# A nanobody against a Eubacterium VRR-NUC domain

The surface that this nanobody came to cover on the VRR-NUC domain-containing protein from Eubacterium comprised helical segments, a short strand and a long loop near the C-terminus. Aliphatic and aromatic side chains lay there among polar and charged ones. All structures and binding effects described here were computed, and none was tested by experiment.

Target sequence: MLEKELEAKLRDAVKQQGGRAYKFTSPGNAGVPDRLVVFPEGKIGFIELKQPGKKPTKNQMLQMNRLTALGCRVYLLDSCARIPYVLEDTQSGLWPIYRWGLHGAL

Starting nanobody: EVQLVESGGGLVQPGGSLRLSCVGSGRDFRNFIVGWYRQAPGQEPEFLARITAAGYTTYADSVKGRFTISRDLAKSTVYLQMDYLKPEDTAVYYCNAASGIFLEEAWGQGTQVTVSS

Folding the sequences together gives this model.
């Protein structure tokens, strides 16, 4: 699946759930995540899109880790199958990762 | 891959205190969001507290003011200080470490806390 196809699927899913997807850039800060998704009540997530088998660059990993450390929701999205989980996690209030654990760990 | 080990549970009288520890291993543990949860028999797991790598904390209303989460990055350890314990706090306590970046999550094995006279 091409990255543009993944982006289109993400954008459509965000819209269907009442949100907006924006291209995110920060001049002078190479590697920030590609997309910002915004949902009602100010729920936001940063998303780095990658084709399956592609990895984030060093700068992309640095920026994603910085945002995560500040408490932002940040995701690497490399398949359409992960879109529902990422969007559900973005919209959760107190438990951004708890849902992943219920699906796998308990 | 991240692995977690909890410790510090035990039997304590009402009004007492315990400090739980969660030791994490793995290359990226310091960047994971770490949280504490508990589960009493026959009940759904309950979120208690969460801490980011930068030290930002979130607490459930049920424990705010009594429980304190903290993190020692040098020791790869997250703590839950539990004060003014009540019989209702009796449960198995689990730590959880998660990263949205990798869609990755780990749970510890759990540590029993029993509050009884």
């Amino acid at each position: 699946m091409l990255e543009k196809e993944l982006e289109a699927k993400l954008r459509d899913a965000v819209k269907q759930q009442g949100g907006r997807a924006y291209k995110f850039t920060s001049p002078g800060n190479a590697g920030v995540p590609d997309r910002l998704v915004v949902f009602p009540e100010g729920k936001i997530g940063f998303i780095e899109l990658k084709q399956p088998g592609k990895k984030p660059t060093k700068n992309q990993m640095l920026q994603m880790n910085r945002l995560t450390a500040l408490g932002c929701r940040v995701y690497l999205l490399d398949s359409c199958a992960r879109i529902p989980y990422v969007l559900e996690d973005t919209q959760s209030g107190l438990w951004p990762i708890y849902r992943w654990g219920l699906h796998g760990a308990l | 891959e991240v692995q977690l080990v909890e410790s510090g549970g035990g039997l304590v009288q009402p009004g007492g205190s315990l400090r739980l520890s969660c030791v994490g291993s793995g290359r990226d543990f310091r960047n994971f969001i770490v949280g504490w949860y508990r589960q009493a028999p026959g009940q759904e797991p309950e979120f208690l507290a969460r801490i980011t790598a930068a030290g930002y904390t979130t607490y459930a209303d049920s424990v705010k003011g009594r429980f304190t989460i903290s993190r020692d990055l040098a020791k790869s350890t997250v703590y839950l200080q539990m004060d003014y314990l009540k019989p209702e706090d009796t449960a198995v306590y689990y730590c959880n470490a998660a990263s949205g970046i990798f869609l990755e999550e780990a749970w510890g094995q759990g540590t029993q806390v029993t509050v009884s006279s």

Numbering ran sequentially along each chain, without an antibody scheme. All edits were made in the binder.

## 1. T52V + Y56N + A98E + L103G

The first mutant combined two CDR2 edits with two in CDR3. The starting design could not be placed reliably on the target, so the old residues had no assignable contacts. The calculation disfavored the mutant, and the start was retained. The mutant's placement was also uncertain, leaving no structural explanation.

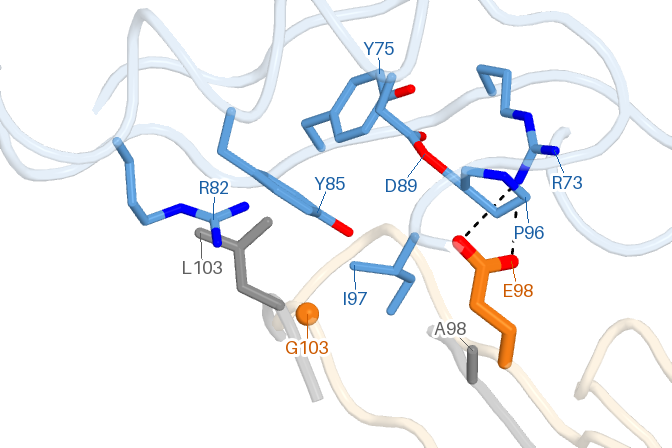
A98E and L103G (old side chains gray, new ones orange) with target Y75, R82, Y85 and P96 (blue). Here and below, any dashes link polar atoms that lie close in one sampled model; a bond that most other predictions lack is treated as absent in the text.

## 2. A53I

This edit enlarged a CDR2 alanine whose partners were unknown. Predicted affinity decreased, and alanine stayed. No dependable binding mode emerged to show why.

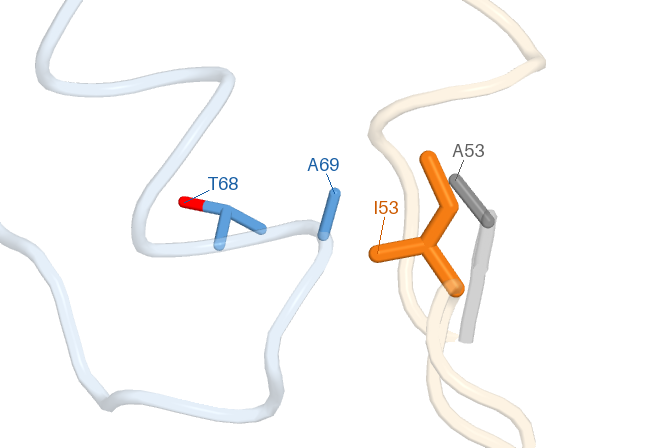
A53I with target T68 and A69.

## 3. L103F

An aromatic ring replaced a CDR3 leucine, again without known contacts. The result was a predicted gain, and the mutant became the best design so far. The binder now adopted a credible pose, with F103 against target R82. A flat ring can lie along an arginine side chain, which may have helped to settle CDR3.

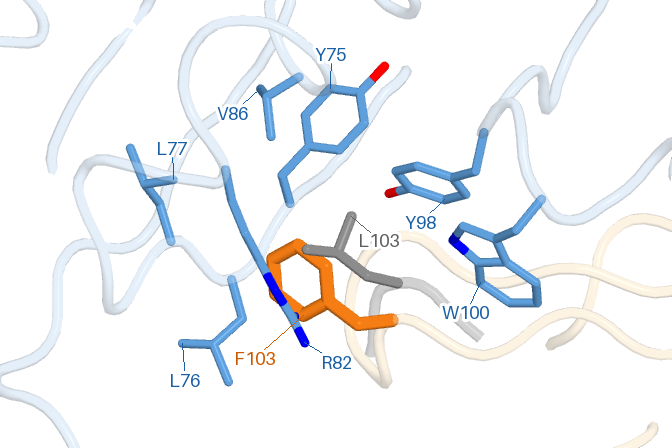
L103F with target Y75, R82, V86 and W100.

## 4. Y56R + F103Y

Y56 in CDR2 had rested on target L70, and F103 on target R82. Replacing both was predicted to weaken binding greatly, and neither edit was kept. The pose became uncertain. A charge beside leucine or a hydroxyl in a largely nonpolar site could each have been costly, but the effects were not separated.

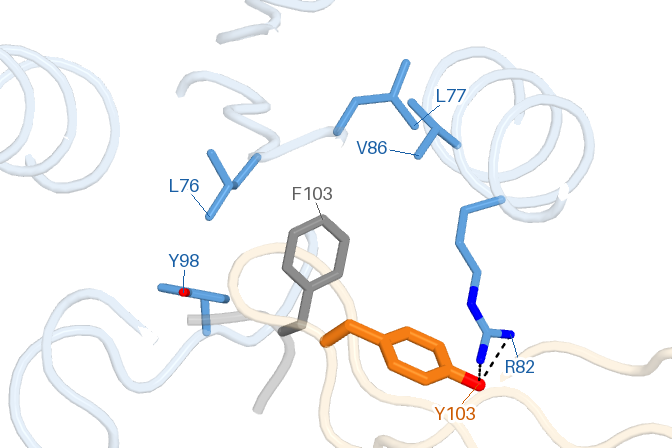
F103Y with target L76, R82 and V86.

## 5. Y56S + E105D

Serine replaced the tyrosine on target L70, while aspartate shortened a CDR3 glutamate that had grazed target P96, Y98 and L102. The pair gave a predicted loss and was set aside. No reliable complex was obtained, though removing the ring from L70 was a plausible cause.

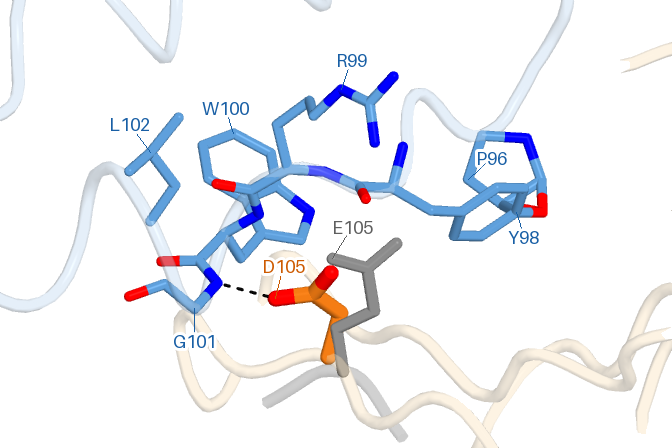
E105D with target P96, Y98 and L102.

## 6. I33L + F103L

I33 in CDR1 had touched target T68, and F103 had touched target R82. With leucine at both positions, predicted affinity decreased, so the L103F mutant remained the best design so far. L33 found no lasting partner, whereas L103 met target R82, V86 and W100. Leucine could thus occupy that site, and the cost may have come from losing the ring, the T68 contact or both.

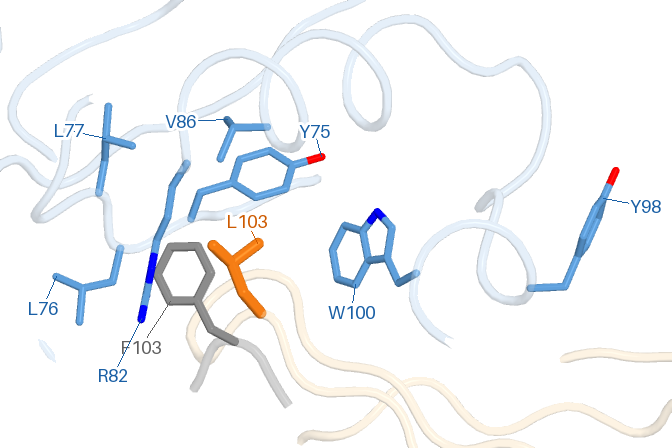
F103L with target R82, V86 and W100.

## 7. N96H

N96, at the base of CDR3, had only brushed target P96. Histidine left predicted affinity essentially unchanged and was not adopted. It lightly touched target Y98, while binder F103 gained contact with target W100 and binder E105 hydrogen-bonded to that tryptophan's backbone. These additions brought no evident net benefit.

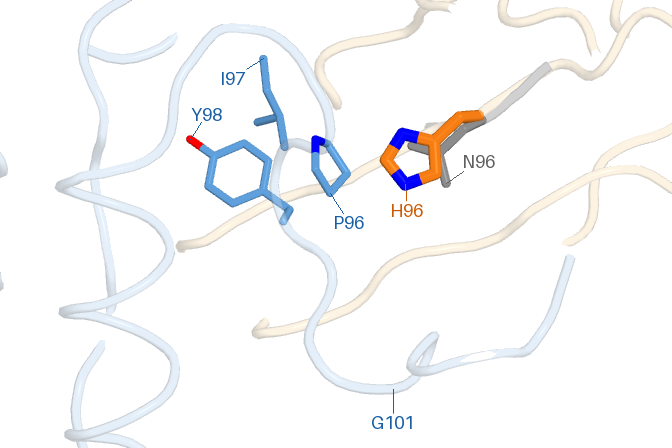
N96H with target P96, I97 and Y98.

## 8. I33V + A53S + G100T + E105D

Binder I33 and A53 had lain against target T68 and A69, respectively. G100 had shared a backbone hydrogen bond with target L76, and E105 had skimmed the long loop. The calculation favored the mutant, and all four edits were carried forward.

T100 hydrogen-bonded to the backbone of target V74 and packed against target Y75 and W95. V33 also met W95, S53 only grazed A69, and D105 had no persistent partner. Binder I101 now made the backbone bond to L76 but left target M61. Binder F102 gained contact with L76 and binder T52 with A69, while binder A54 lost its backbone bond to A69. Threonine suits extended backbones and may have improved the pairing of CDR3 with the target strand, although no edit was isolated.

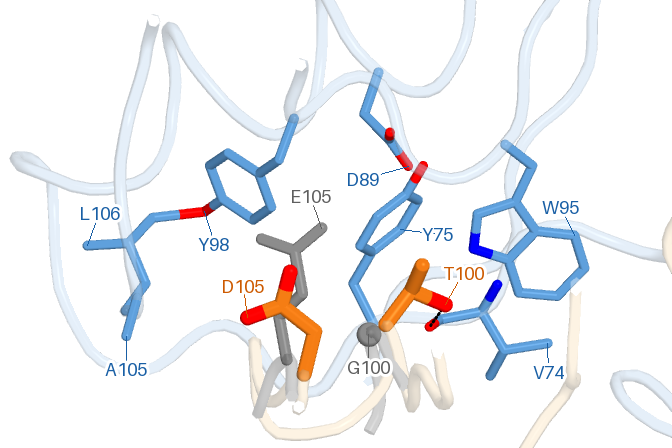
G100T and E105D with target V74, Y75, W95 and Y98.

## 9. T52F + A54W + N96Y + I101N

T52 and A54 had contacted target A69, with T52 also bonding to its backbone, while N96 had no stable partner. I101 had packed against target M64 and V74 and formed backbone hydrogen bonds with V74 and L76. A large predicted loss followed, and the edits were discarded. The binder could no longer be placed with confidence. Crowding near A69 and a polar amide in the isoleucine's nonpolar site were both possible causes.

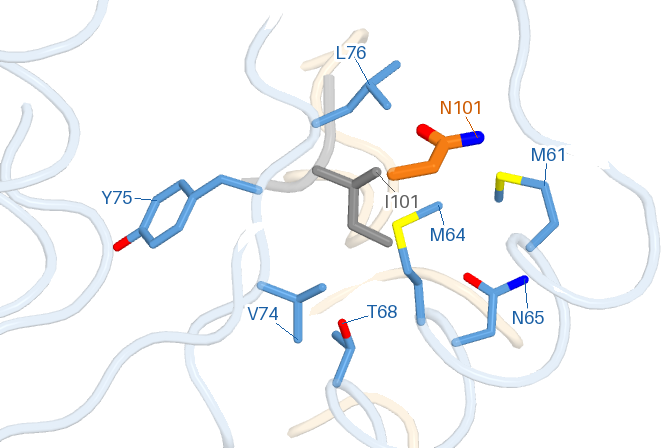
I101N, laid onto the earlier design's pose, with target M64, V74 and L76.

## 10. A54W + I101M

Tryptophan replaced the alanine beside target A69, and methionine the isoleucine on target M64 and V74. This mutant was strongly disfavored by the calculation and dropped. Its pose was unresolved. Methionine preserved nonpolar character, suggesting a problem with shape at 101, bulk at 54 or both.

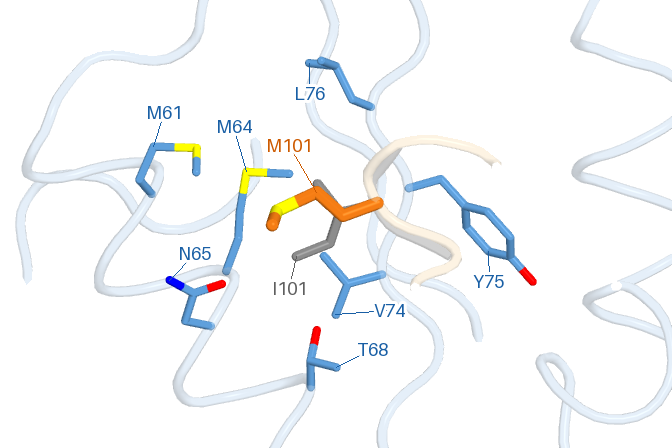
I101M with target M61, M64 and V74.

## 11. T52S + I101E

These edits removed a methyl group from the threonine on target A69 and put a carboxylate at the position facing target M64 and V74. Predicted affinity decreased sharply, and both were rejected. No trustworthy pose remained. Burying a charge seemed the likelier penalty, but serine could have contributed.

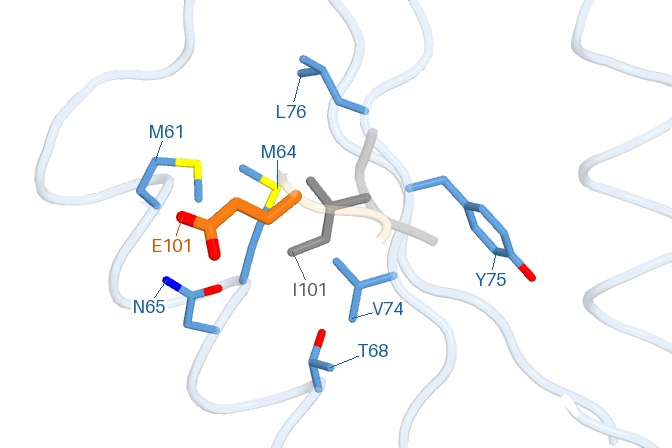
I101E, superposed on the earlier design's pose, with target M64, V74 and L76.

## 12. N31L

N31 in CDR1 had lain against target N65. Leucine was predicted to weaken binding markedly, so asparagine stayed. This single edit sufficed to leave the pose undefined. A polar amide may have suited the neighboring asparagine better, although no hydrogen bond between them had been identified.

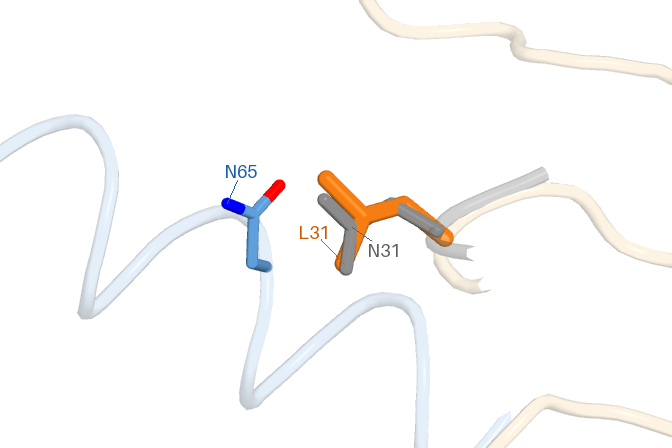
N31L with target N65.

## 13. V33S + I101V

V33 had touched target W95, and I101 had sat on target M64 and V74. Making the first polar and the second shorter produced a large predicted loss, and mutant 8 remained the best design so far. The complex was too uncertain to inspect, but poorer nonpolar packing at either site was a reasonable inference.

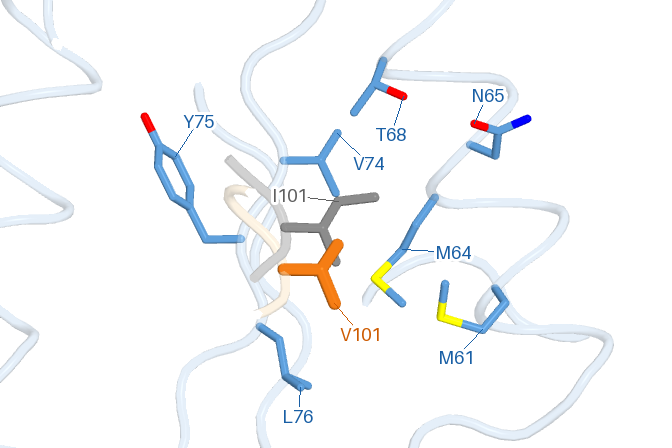
I101V with target M64, V74 and L76.

## 14. A98L + E104W

Larger, hydrophobic side chains replaced two CDR3 residues that had made no sustained contact with the target. The pair was predicted to strengthen binding greatly, and the mutant became the best design so far.

L98 packed against target W95, Y98 and W100, and W104 against target L102. The pose shifted and engaged the binder's framework: Y37 hydrogen-bonded to the backbone of target P96, and both Y37 and P45 met target I97. Covering more of the hydrophobic loop probably explained the gain, though each edit's share was unknown.

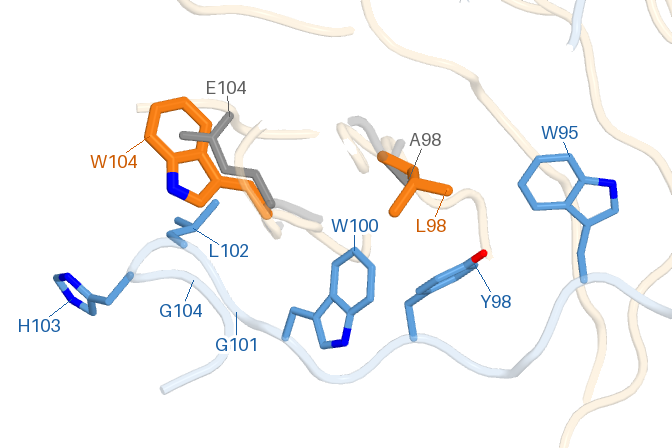
A98L and E104W with target W95, Y98, W100 and L102.

## 15. T58K

T58 in CDR2 had made glancing contact with target W95. Lysine was disfavored by the calculation and was not kept. It hydrogen-bonded to the backbone of target G93, but binder Y37 and P45 lost their packing on target I97, and binder L98 lost target Y98. The new bond apparently did not repay the lost packing.

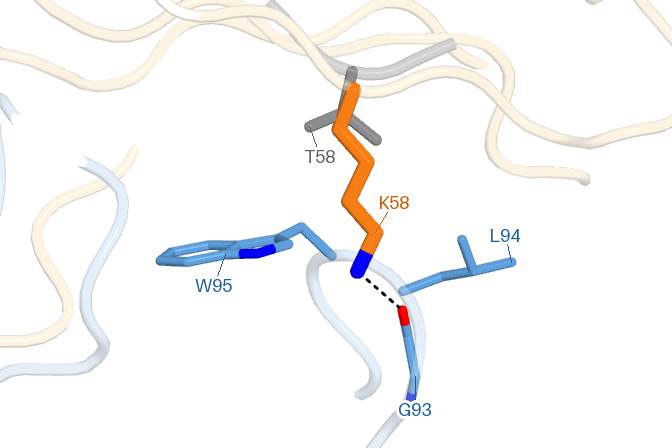
T58K with target G93, L94 and W95.

## 16. N96H

Histidine was tried again at position 96, where asparagine now lightly touched target Y98. The outcome was a large predicted loss, and asparagine was retained. H96 had no steady partner, binder Y37 lost target P96 and I97, and binder F103 exchanged target W100 for L76. Binder R50 also approached the like-charged target R73. An edit that had been neutral in mutant 7 seemed to disturb the shifted interface.

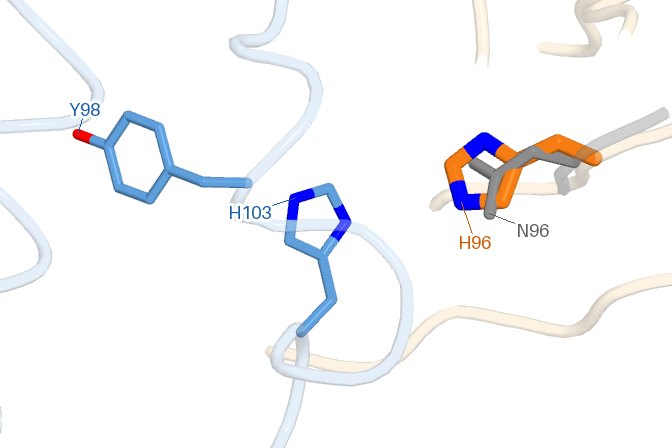
N96H with target Y98 and H103.

## The resulting design and the target's preferences

Mutant 14 was the best overall, with a large predicted gain over the start and an interface modeled with moderate confidence. It carried I33V + A53S + A98L + G100T + L103F + E104W + E105D.

Final nanobody: EVQLVESGGGLVQPGGSLRLSCVGSGRDFRNFVVGWYRQAPGQEPEFLARITSAGYTTYADSVKGRFTISRDLAKSTVYLQMDYLKPEDTAVYYCNALSTIFFWDAWGQGTQVTVSS

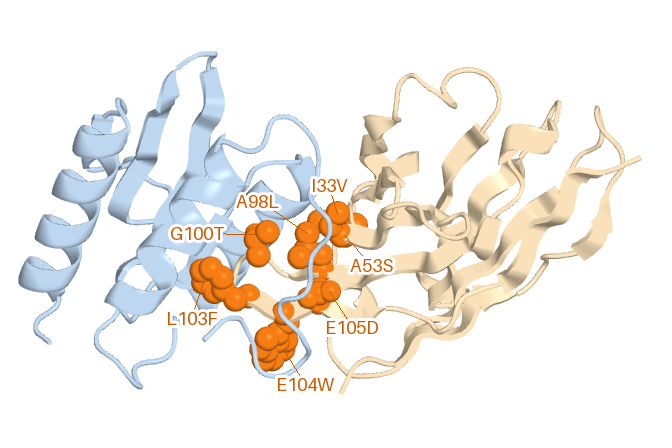
The final complex, with the target pale blue, the binder pale orange and side chains that differ from the start as orange spheres.

The predictions favored a CDR3 that paired with the target strand and surrounded those hydrogen bonds with nonpolar packing. The β-branched binder residues T100 and I101 engaged target V74 to L76, and F102 covered target M61 and L76. Phenylalanine at 103, the only edit favored in isolation, reached target Y75, R82, Y85, V86, W100 and A105.

On the long loop, the calculations preferred hydrophobic bulk at binder positions 98 and 104, tested together. Binder Y37, D105 and W107 supplied hydrogen bonds to the loop's backbone. Binder Y37, P45 and W107 covered target I97, while F47 and R50 covered target W95. In CDR2, the small T52 and A54 fitted against target A69, and the aromatic Y56 against L70.

The predictions argued against leucine at binder position 31, lysine at 58 and, in the final pose, histidine at 96. Every mutant that replaced I101 or Y56, or placed tryptophan at 54, was also disfavored, although each carried other edits. Overall, the calculations favored preserving the strand pairing and extending nonpolar contact across the loop, without trading that packing for a peripheral hydrogen bond.